Client: I have a three-helix minibinder against a bacterial single-stranded DNA-binding protein, which coats and protects exposed single strands of DNA. Which part of the target does it cover?
The target sequence: MNIVSITGKLVRNAILNGSGEKRAMKFTVAAPCRFYPKTKKEIVGFTPCVLFNPNDQLQTVMTSDGQGKLVALNGNVMTSSYNNKEGKKVWATEVRVDPRGFQLLSEGTTESNEAIAENIHSQLPP
The starting binder: GPMSDEELVDAMEKNGEDAMIQAILKYMDENKLGDEYLNAAWQAVINLMEDEGLSFEEALEKLKKQ

In silico complex, binder last:
């Protein structure tokens, strides 16, 4: 079984690789990762995600005004390799997002990052 | 000296999580580091704050000198 579910926030606008029917929209989600038992607080970690061939409206929003948006997604862990600048093979792990399970839960606004952070923080356990 | 867990969490809340993330991303962009370095940079700053009792700004500045 290879299933991931994440609710979190885009750390910056998504980037788009490719064109036409071979597009990959890549983004990074901040979500709770490390728990501090004494304080019952959490520190975020960062998950690289890819959504293949997004619809045009989603693509536009995520790539031009995606920073700070709250997302909920389902997907699977995908391991791939690439050659780095030194020509060495490097393995990378990403979440391949299921488009049927992707939800944009908040829109990017002209509001500050503090307002967005406050909303996300209020949804996390104390 | 080192921070306790409570002191670290308080410092992070006072700075604002989103503001700290954006400051680290700005540092990464200035040094042409891709997003694959975000977890490492984030943890390095937190470790400096926790282990050396540095403010976020001090920890980030120390990271920049490396």
């Amino acid at each position: 079984m290879n299933i991931v579910s994440i609710t979190g926030k885009l750390v910056r606008n998504a980037i788009l690789n490719g064109s036409g029917e071979k597009r990959a929209m890549k983004f990074t989600v901040a979500a709770p990762c490390r728990f501090y038992p004494k304080t019952k607080k959490e520190i975020v970690g960062f998950t690289p995600c890819v959504l293949f061939n997004p619809n045009d409206q989603l693509q536009t929003v995520m790539t031009s005004d995606g920073q700070g948006k709250l997302v909920a997604l389902n997907g699977n862990v995908m391991t791939s390799s690439y050659n780095n600048k030194e020509g060495k093979k490097v393995w990378a792990t990403e979440v391949r997002v299921d488009p049927r399970g992707f939800q944009l839960l908040s829109e990017g606004t002209t509001e500050s990052n503090e307002a967005i952070a406050e909303n996300i923080h209020s949804q996390l356990p104390p | 000296g080192p921070m306790s867990d409570e002191e670290l969490v308080d410092a992070m809340e006072k700075n604002g999580e989103d503001a700290m993330i954006q400051a680290i991303l700005k540092y990464m962009d200035e040094n042409k580091l891709g997003d694959e370095y975000l977890n490492a940079a984030w943890q390095a700053v937190i470790n400096l704050m926790e282990d050396e009792g540095l403010s976020f700004e001090e920890a980030l500045e120390k990271l920049k000198k490396q």

Consultant: It covers a sheet face and the loops beside it. Val44 and Phe46 of the target, with Ile43, form a greasy strip, while Lys9, Arg12, Lys38 and Lys41 add positive charge around it. In the starting model, binder residues Leu38 and Trp42 on helix 3 lie against the greasy strip, and Asp29 and Asp35 pair with the target's Arg12. Structures and binding outcomes here are all computed, not measured, and may be wrong.

Client: The first candidate is E17F + D29Q, both on helix 2. Glu17 rests against the target's Val44, and Asp29 forms a salt bridge with its Arg12. Does the pair make the binder stickier?

Consultant: No, far less sticky, by prediction. The starting design stays the running best. The model gives no trustworthy placement for either new side chain, so the contacts can't explain the drop. One plausible factor is that neutral Gln29 cannot keep a salt bridge with Arg12, but the replacements aren't separated.

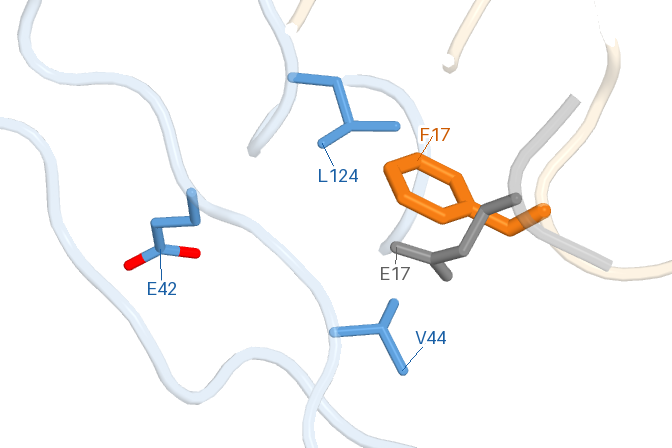
Close-up of E17F beside the target's Glu42, Val44 and Leu124, with the old side chain gray, the new one orange and the target's residues blue. Dashes in these pictures mark polar contacts in a single prediction; some don't hold up in repeat predictions, and the text doesn't count them.

Client: Next, D5E + E36Q. Asp5, on helix 1, touches the target's Tyr36; Glu36, on helix 3, has no steady contact. What does this do to the interaction?

Consultant: It is predicted to tighten it, so this candidate becomes the running best. Glu5 still touches Tyr36, and now also reaches Lys38, where its side chain hydrogen-bonds to the backbone. Gln36 only grazes Tyr82, and the unchanged Asp35 gains a hydrogen bond to Thr28. Glutamate's extra length probably helps it reach Lys38, though the gain belongs to the pair.

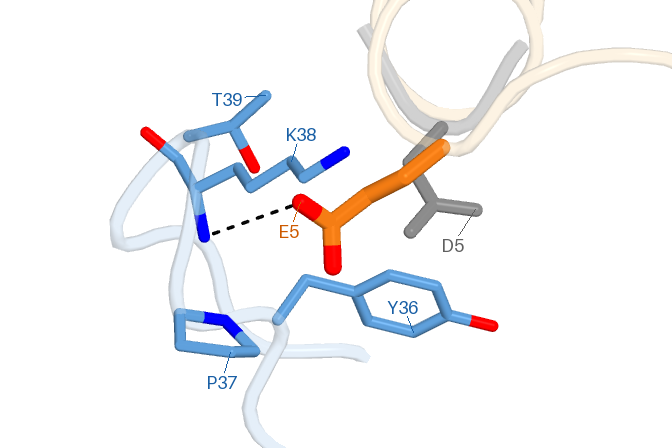
Close-up of D5E near the target's Tyr36, Pro37, Lys38 and Thr39.

Client: How would E5M + W42F change engagement? Glu5 has the contacts you just described, and Trp42 covers Ile43, Val44 and Phe46 while its side chain hydrogen-bonds to the backbone of Val44.

Consultant: The prediction is weaker engagement, and the running best stands. Met5 keeps Tyr36 but loses Lys38. Phe42 keeps Val44 and Phe46 but loses Ile43 and the hydrogen bond. Both new side chains are nonpolar and can't replace the lost hydrogen bonds, which may be the cost; the split between them is unknown.

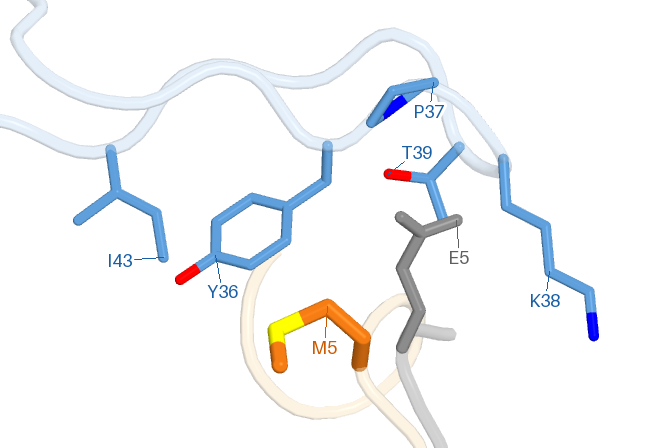
Close-up of E5M near the target's Tyr36, Pro37, Lys38, Thr39 and Ile43.

Client: Is E5R + E6L + E17M + E50D worth synthesizing, going by its predicted binding? Glu5 holds Tyr36 and Lys38, Glu6 lies on Lys38 and Thr39, Glu17 sits on Val44, and Glu50, on helix 3, lightly meets Arg34 and Tyr36.

Consultant: No, it is predicted to bind worse, and it isn't carried forward. The whole binder shifts in the model. Arg5 and Leu6 end up without steady contacts, Met17 keeps Val44, and Asp50 just grazes Lys41. Removing negative charge from positions 5 and 6, close to Lys38, is a likely contributor, but four replacements moved together.

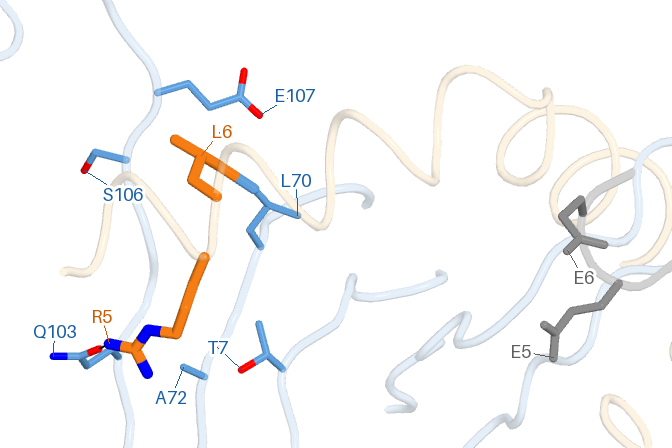
Close-up of E5R and E6L, with the old binder laid onto the new pose, near the target's Thr7, Leu70, Ala72, Gln103, Ser106 and Glu107.

Client: Compare N47D with the running best. Asn47, on helix 3, has no steady target contact. Which is predicted to bind more tightly?

Consultant: The N47D variant, by a large predicted margin, and it becomes the running best. Asp47 forms a salt bridge with the target's Arg34. Elsewhere, Glu5 gains a hydrogen bond to Thr39, Gln43 one to the backbone of Val44, and Glu50 one to Tyr36. The salt bridges from Glu13 to Lys41 and from Asp18 to Lys9 disappear, as does Ile21's contact with Val11. Placing a negative charge by Arg34 is the likely reason, and here the replacement stands alone.

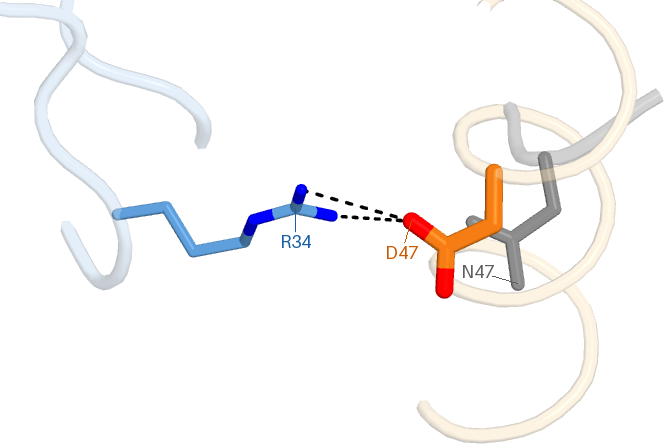
Close-up of N47D near the target's Arg34.

Client: Does M28I + K32N make the binder stickier? Met28 ends helix 2 and Lys32 sits in the following loop, neither with a steady target contact.

Consultant: No, about equally sticky, according to the prediction, so the running best is unchanged. Ile28 grazes Arg12 and Asn32 touches nothing. Leu25 picks up Arg12, while Glu5 loses its hydrogen bond to Thr39. Neither site seems to carry much of the interface.

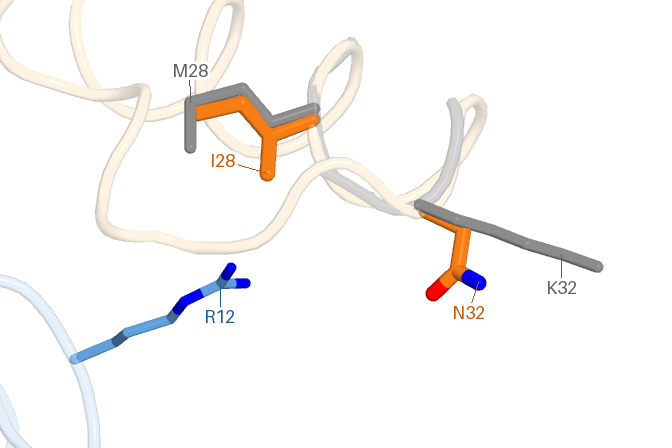
Close-up of M28I and K32N, with the old binder laid onto the new pose, near the target's Arg12.

Client: What does E5Q + E6W + E17I + E50Q do? Glu5 now holds Tyr36, Lys38 and Thr39, Glu6 touches Thr39, Glu17 touches Val44, and Glu50 both contacts and hydrogen-bonds to Tyr36.

Consultant: It is predicted to loosen the interaction badly, and it is set aside. The pose shifts again: Gln5 and Gln50 lose their steady contacts, Trp6 grazes Leu124, and Ile17 only skims Val44 and Ala117. Four negative charges vanish from a binder facing a largely positive rim, which may explain much of the loss, though no single replacement can be blamed.

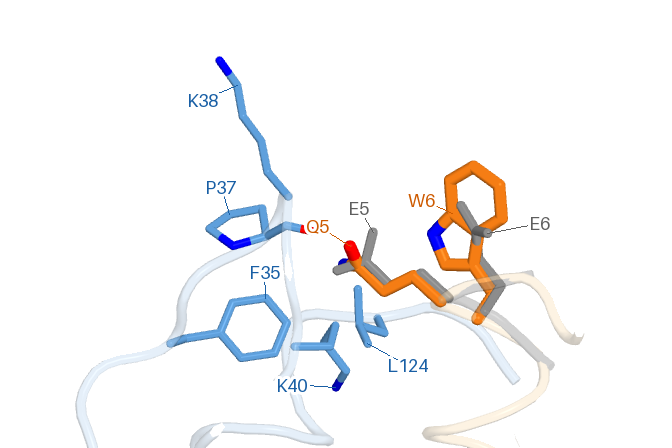
Close-up of E5Q and E6W, with the old binder laid onto the new pose, near the target's Phe35, Pro37, Lys38, Lys40 and Leu124.

Client: How would E6P alone change engagement? Glu6 rests on the target's Thr39.

Consultant: It weakens engagement greatly, in the prediction, and the running best stays. Pro6 still touches Thr39, and salt bridges from Glu13 to Lys41 and Asp18 to Lys9 even return. But Gln43 loses its hydrogen bond to the backbone of Val44, and Glu50 loses Tyr36. Losing a negative charge near Lys38 may matter; the contacts don't fully account for so large a drop.

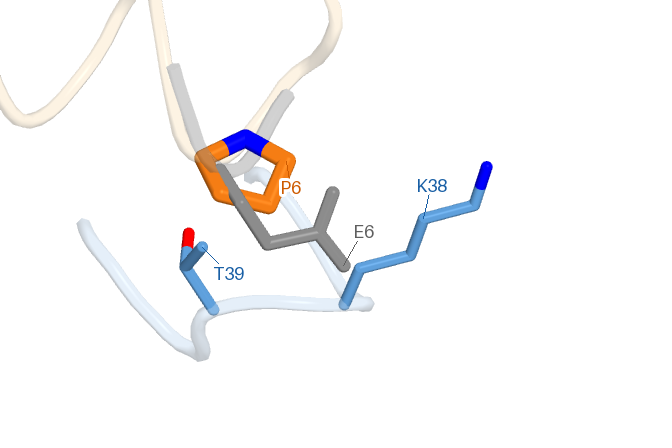
Close-up of E6P near the target's Lys38 and Thr39.

Client: Is E5F worth synthesizing? Glu5 touches Tyr36, Lys38 and Thr39, with hydrogen bonds to the last two.

Consultant: No, it is predicted to bind far worse, so Glu5 stays. Phe5 does find new contacts, lying against Tyr36, Lys41 and Ile43, but every hydrogen bond from position 5 is gone. A nonpolar ring offers neither the charge nor the hydrogen bonding that glutamate brings here, which is the probable cause.

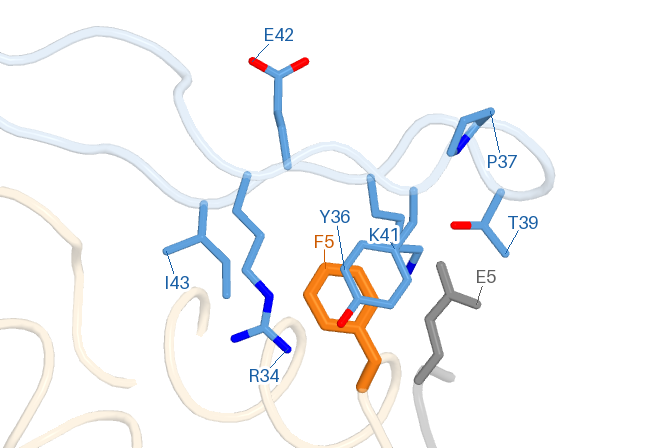
Close-up of E5F near the target's Arg34, Tyr36, Pro37, Thr39, Lys41, Glu42 and Ile43.

Client: Compare D47E with the running best. Asp47 holds the salt bridge with Arg34, and glutamate keeps the charge.

Consultant: The running best is predicted to bind much more tightly, so Asp47 is kept. Glu47 makes no steady target contact, and Gln43 also loses a hydrogen bond to Arg34. Since the charge is the same, the longer side chain is the likely problem.

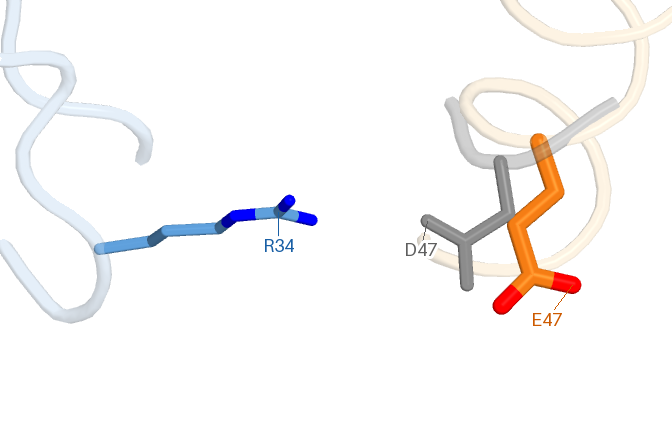
Close-up of D47E near the target's Arg34.

Client: Does L25Y make it stickier? Leu25, on helix 2, sits on the target's Val11.

Consultant: No, less sticky, as predicted, and the running best remains. Tyr25 keeps Val11 and adds Arg12, but the neighboring Leu38 loses Val11. The larger, more polar ring may suit this greasy spot less well than leucine.

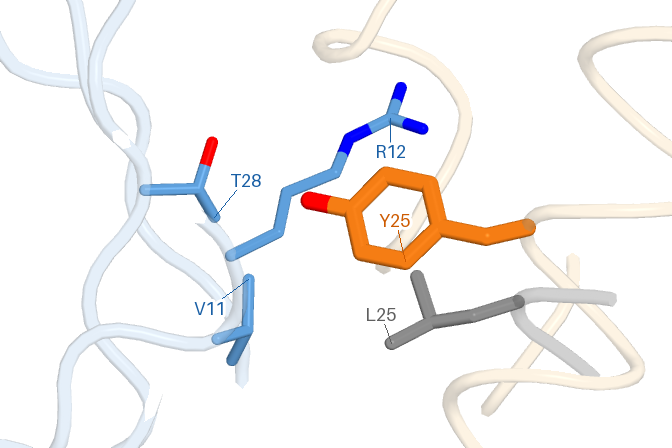
Close-up of L25Y near the target's Val11, Arg12 and Thr28.

Client: What does E5Q + L8V + L25Y + D35P do? Glu5 has its contacts with Tyr36, Lys38 and Thr39, Leu8 touches Tyr36, Leu25 touches Val11, and Asp35 forms a salt bridge with Arg12.

Consultant: The forecast is a much looser interaction, and none of the four is kept. The model can't place the variant reliably, so there are no new contacts to interpret. Two negative charges are lost, one of them Arg12's partner, which could contribute.

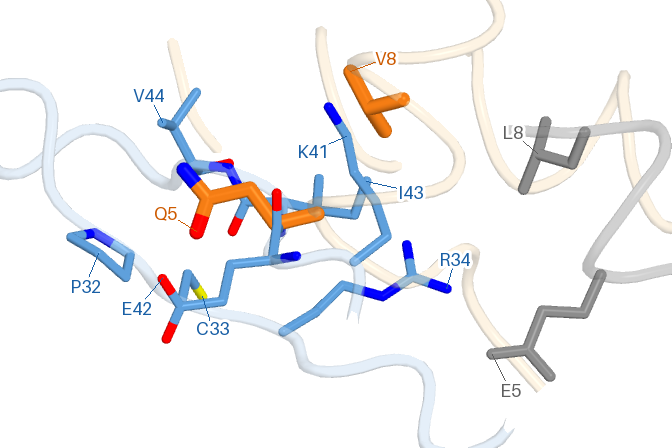
Close-up of E5Q and L8V, with the variant laid onto the earlier design's pose, near the target's Pro32, Cys33, Arg34, Lys41, Glu42, Ile43 and Val44.

Client: How would N39L change engagement? Asn39, on helix 3, lies on Phe46, and its side chain hydrogen-bonds to that residue's backbone.

Consultant: Engagement is predicted to weaken greatly, so Asn39 stays. Leu39 still covers Phe46 but can't make the hydrogen bond, probably an important loss. Trp42 also loses Ile43, and Gln43 loses Arg34, despite some regained contacts on helix 2.

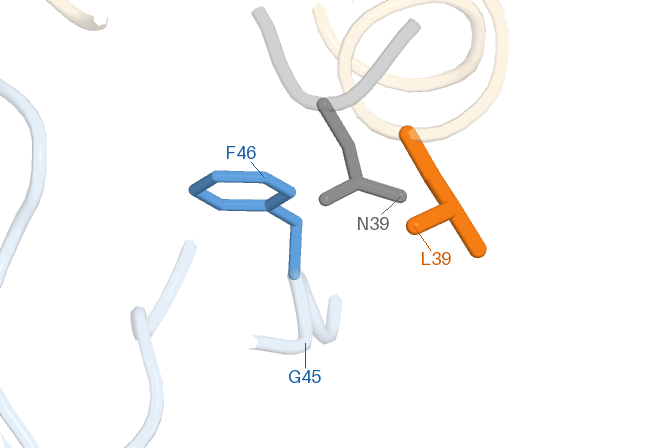
Close-up of N39L near the target's Gly45 and Phe46.

Client: Is E17K worth synthesizing? Glu17 touches Val44.

Consultant: No, it is predicted to bind far worse, and the running best holds. Lys17 leaves Val44 and merely grazes Glu42, while Glu5 loses its contacts with Lys38 and its hydrogen bond to the backbone of Thr39. Reversing the charge on a surface rich in lysine is a plausible cause, even with Glu42 nearby.

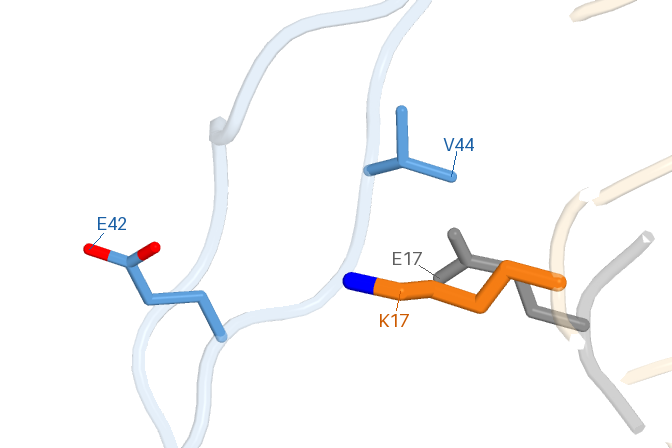
Close-up of E17K near the target's Glu42 and Val44.

Client: Compare I24V + N31K with the running best. Both residues are on helix 2, and neither has a steady target contact.

Consultant: The running best is predicted to bind far more tightly. Val24 and Lys31 don't touch the target either. Glu5 loses Thr39 and Gln43 loses the backbone of Val44, yet salt bridges to Lys9 and Lys41 appear. The contacts don't explain the size of this drop.

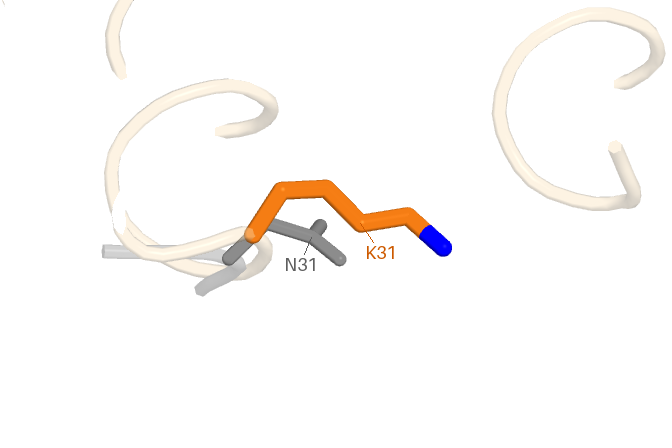
Close-up of N31K, with no target residue close enough to be drawn.

Client: Does V9F + Q22K + M28I + K32N make it stickier? Val9, on helix 1, touches Thr39 and Lys41; Gln22, on helix 2, grazes Val11 and Gln67; Met28 and Lys32 have no steady contacts.

Consultant: Yes, stickier, on the prediction, and all four replacements carry into the new running best. Phe9 spreads over Tyr36, Lys41, Glu42 and Ile43. Lys22 and Asn32 make no steady contact, and Ile28 grazes Arg12. Asp18 regains its salt bridge with Lys9, Leu25 reaches Arg12, and Ile46 reaches Ile43. Phenylalanine's larger nonpolar surface is the likeliest source of the gain, as M28I + K32N looked neutral earlier, but V9F was never tested apart from Q22K.

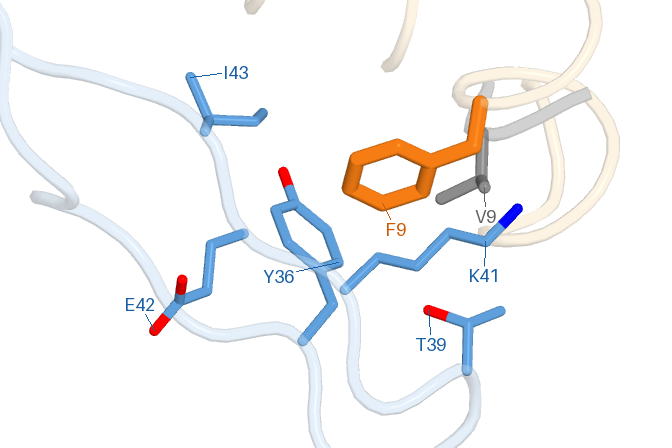
Close-up of V9F near the target's Tyr36, Thr39, Lys41, Glu42 and Ile43.

Client: What does Q36G do? Gln36 hydrogen-bonds to the target's Tyr82.

Consultant: Nothing notable; the interaction is predicted to hold, and Gln36 stays in the running best. Gly36, with no side chain to offer, loses Tyr82, and Asp18 loses its salt bridge with Lys9. That hydrogen bond probably contributes little.

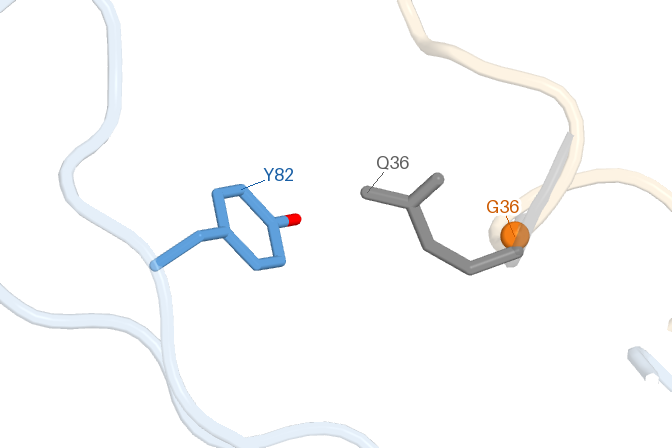
Close-up of Q36G near the target's Tyr82.

Client: Which design comes out on top, then?

Consultant: The running best from V9F + Q22K + M28I + K32N, which also carries D5E, E36Q and N47D. It is predicted to bind far better than the starting design.
The final binder: GPMSEEELFDAMEKNGEDAMIKAILKYIDENNLGDQYLNAAWQAVIDLMEDEGLSFEEALEKLKKQ

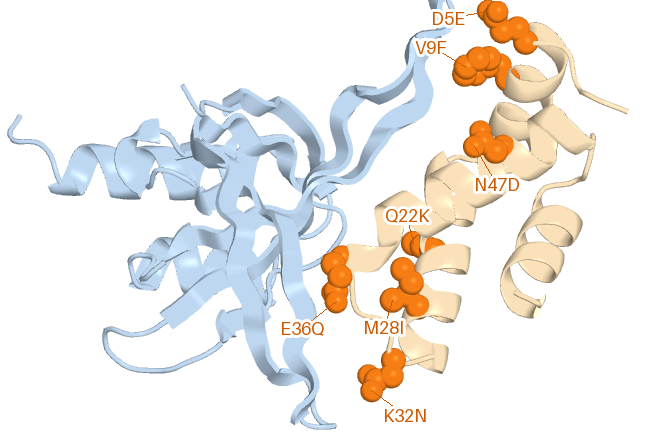
The whole final complex, with the target pale blue, the binder pale orange and the side chains that differ from the start shown as orange spheres.

Client: What does this target want from a binder?

Consultant: The predictions favor negative charge placed precisely against its positive patches. Position 47 is the clearest case: aspartate pairs with Arg34, while asparagine and the longer glutamate both do far worse. Position 5 favors glutamate, which reaches Lys38 and Thr39. Phenylalanine fails there on its own, and methionine, arginine and glutamine appear only in losing combinations. Glutamate is also favored at 6 and 17, where proline and lysine, respectively, do far worse alone. Keeping Asp29 and Asp35 opposite Arg12 looks sensible, though their replacements were never isolated.

The greasy strip wants nonpolar side chains, with hydrogen bonding at its edges. Leucine beats tyrosine at 25. Asparagine at 39 beats leucine, apparently because covering Phe46 isn't enough without the backbone hydrogen bond. Tryptophan at 42 both covers the strip and bonds to Val44's backbone; phenylalanine there was tried only alongside E5M. A large aromatic at 9 looks favorable, with the doubt that it arrived in company.

Avoid trading the acids near the lysines for neutral, greasy or positive residues, and don't assume that added contacts mean a better predicted binder: Phe5 gained some and still fared far worse. Positions 28, 32 and 36 seem tolerant. Positions 24 and 31 deserve caution, because changing them together was costly for reasons the contacts don't show.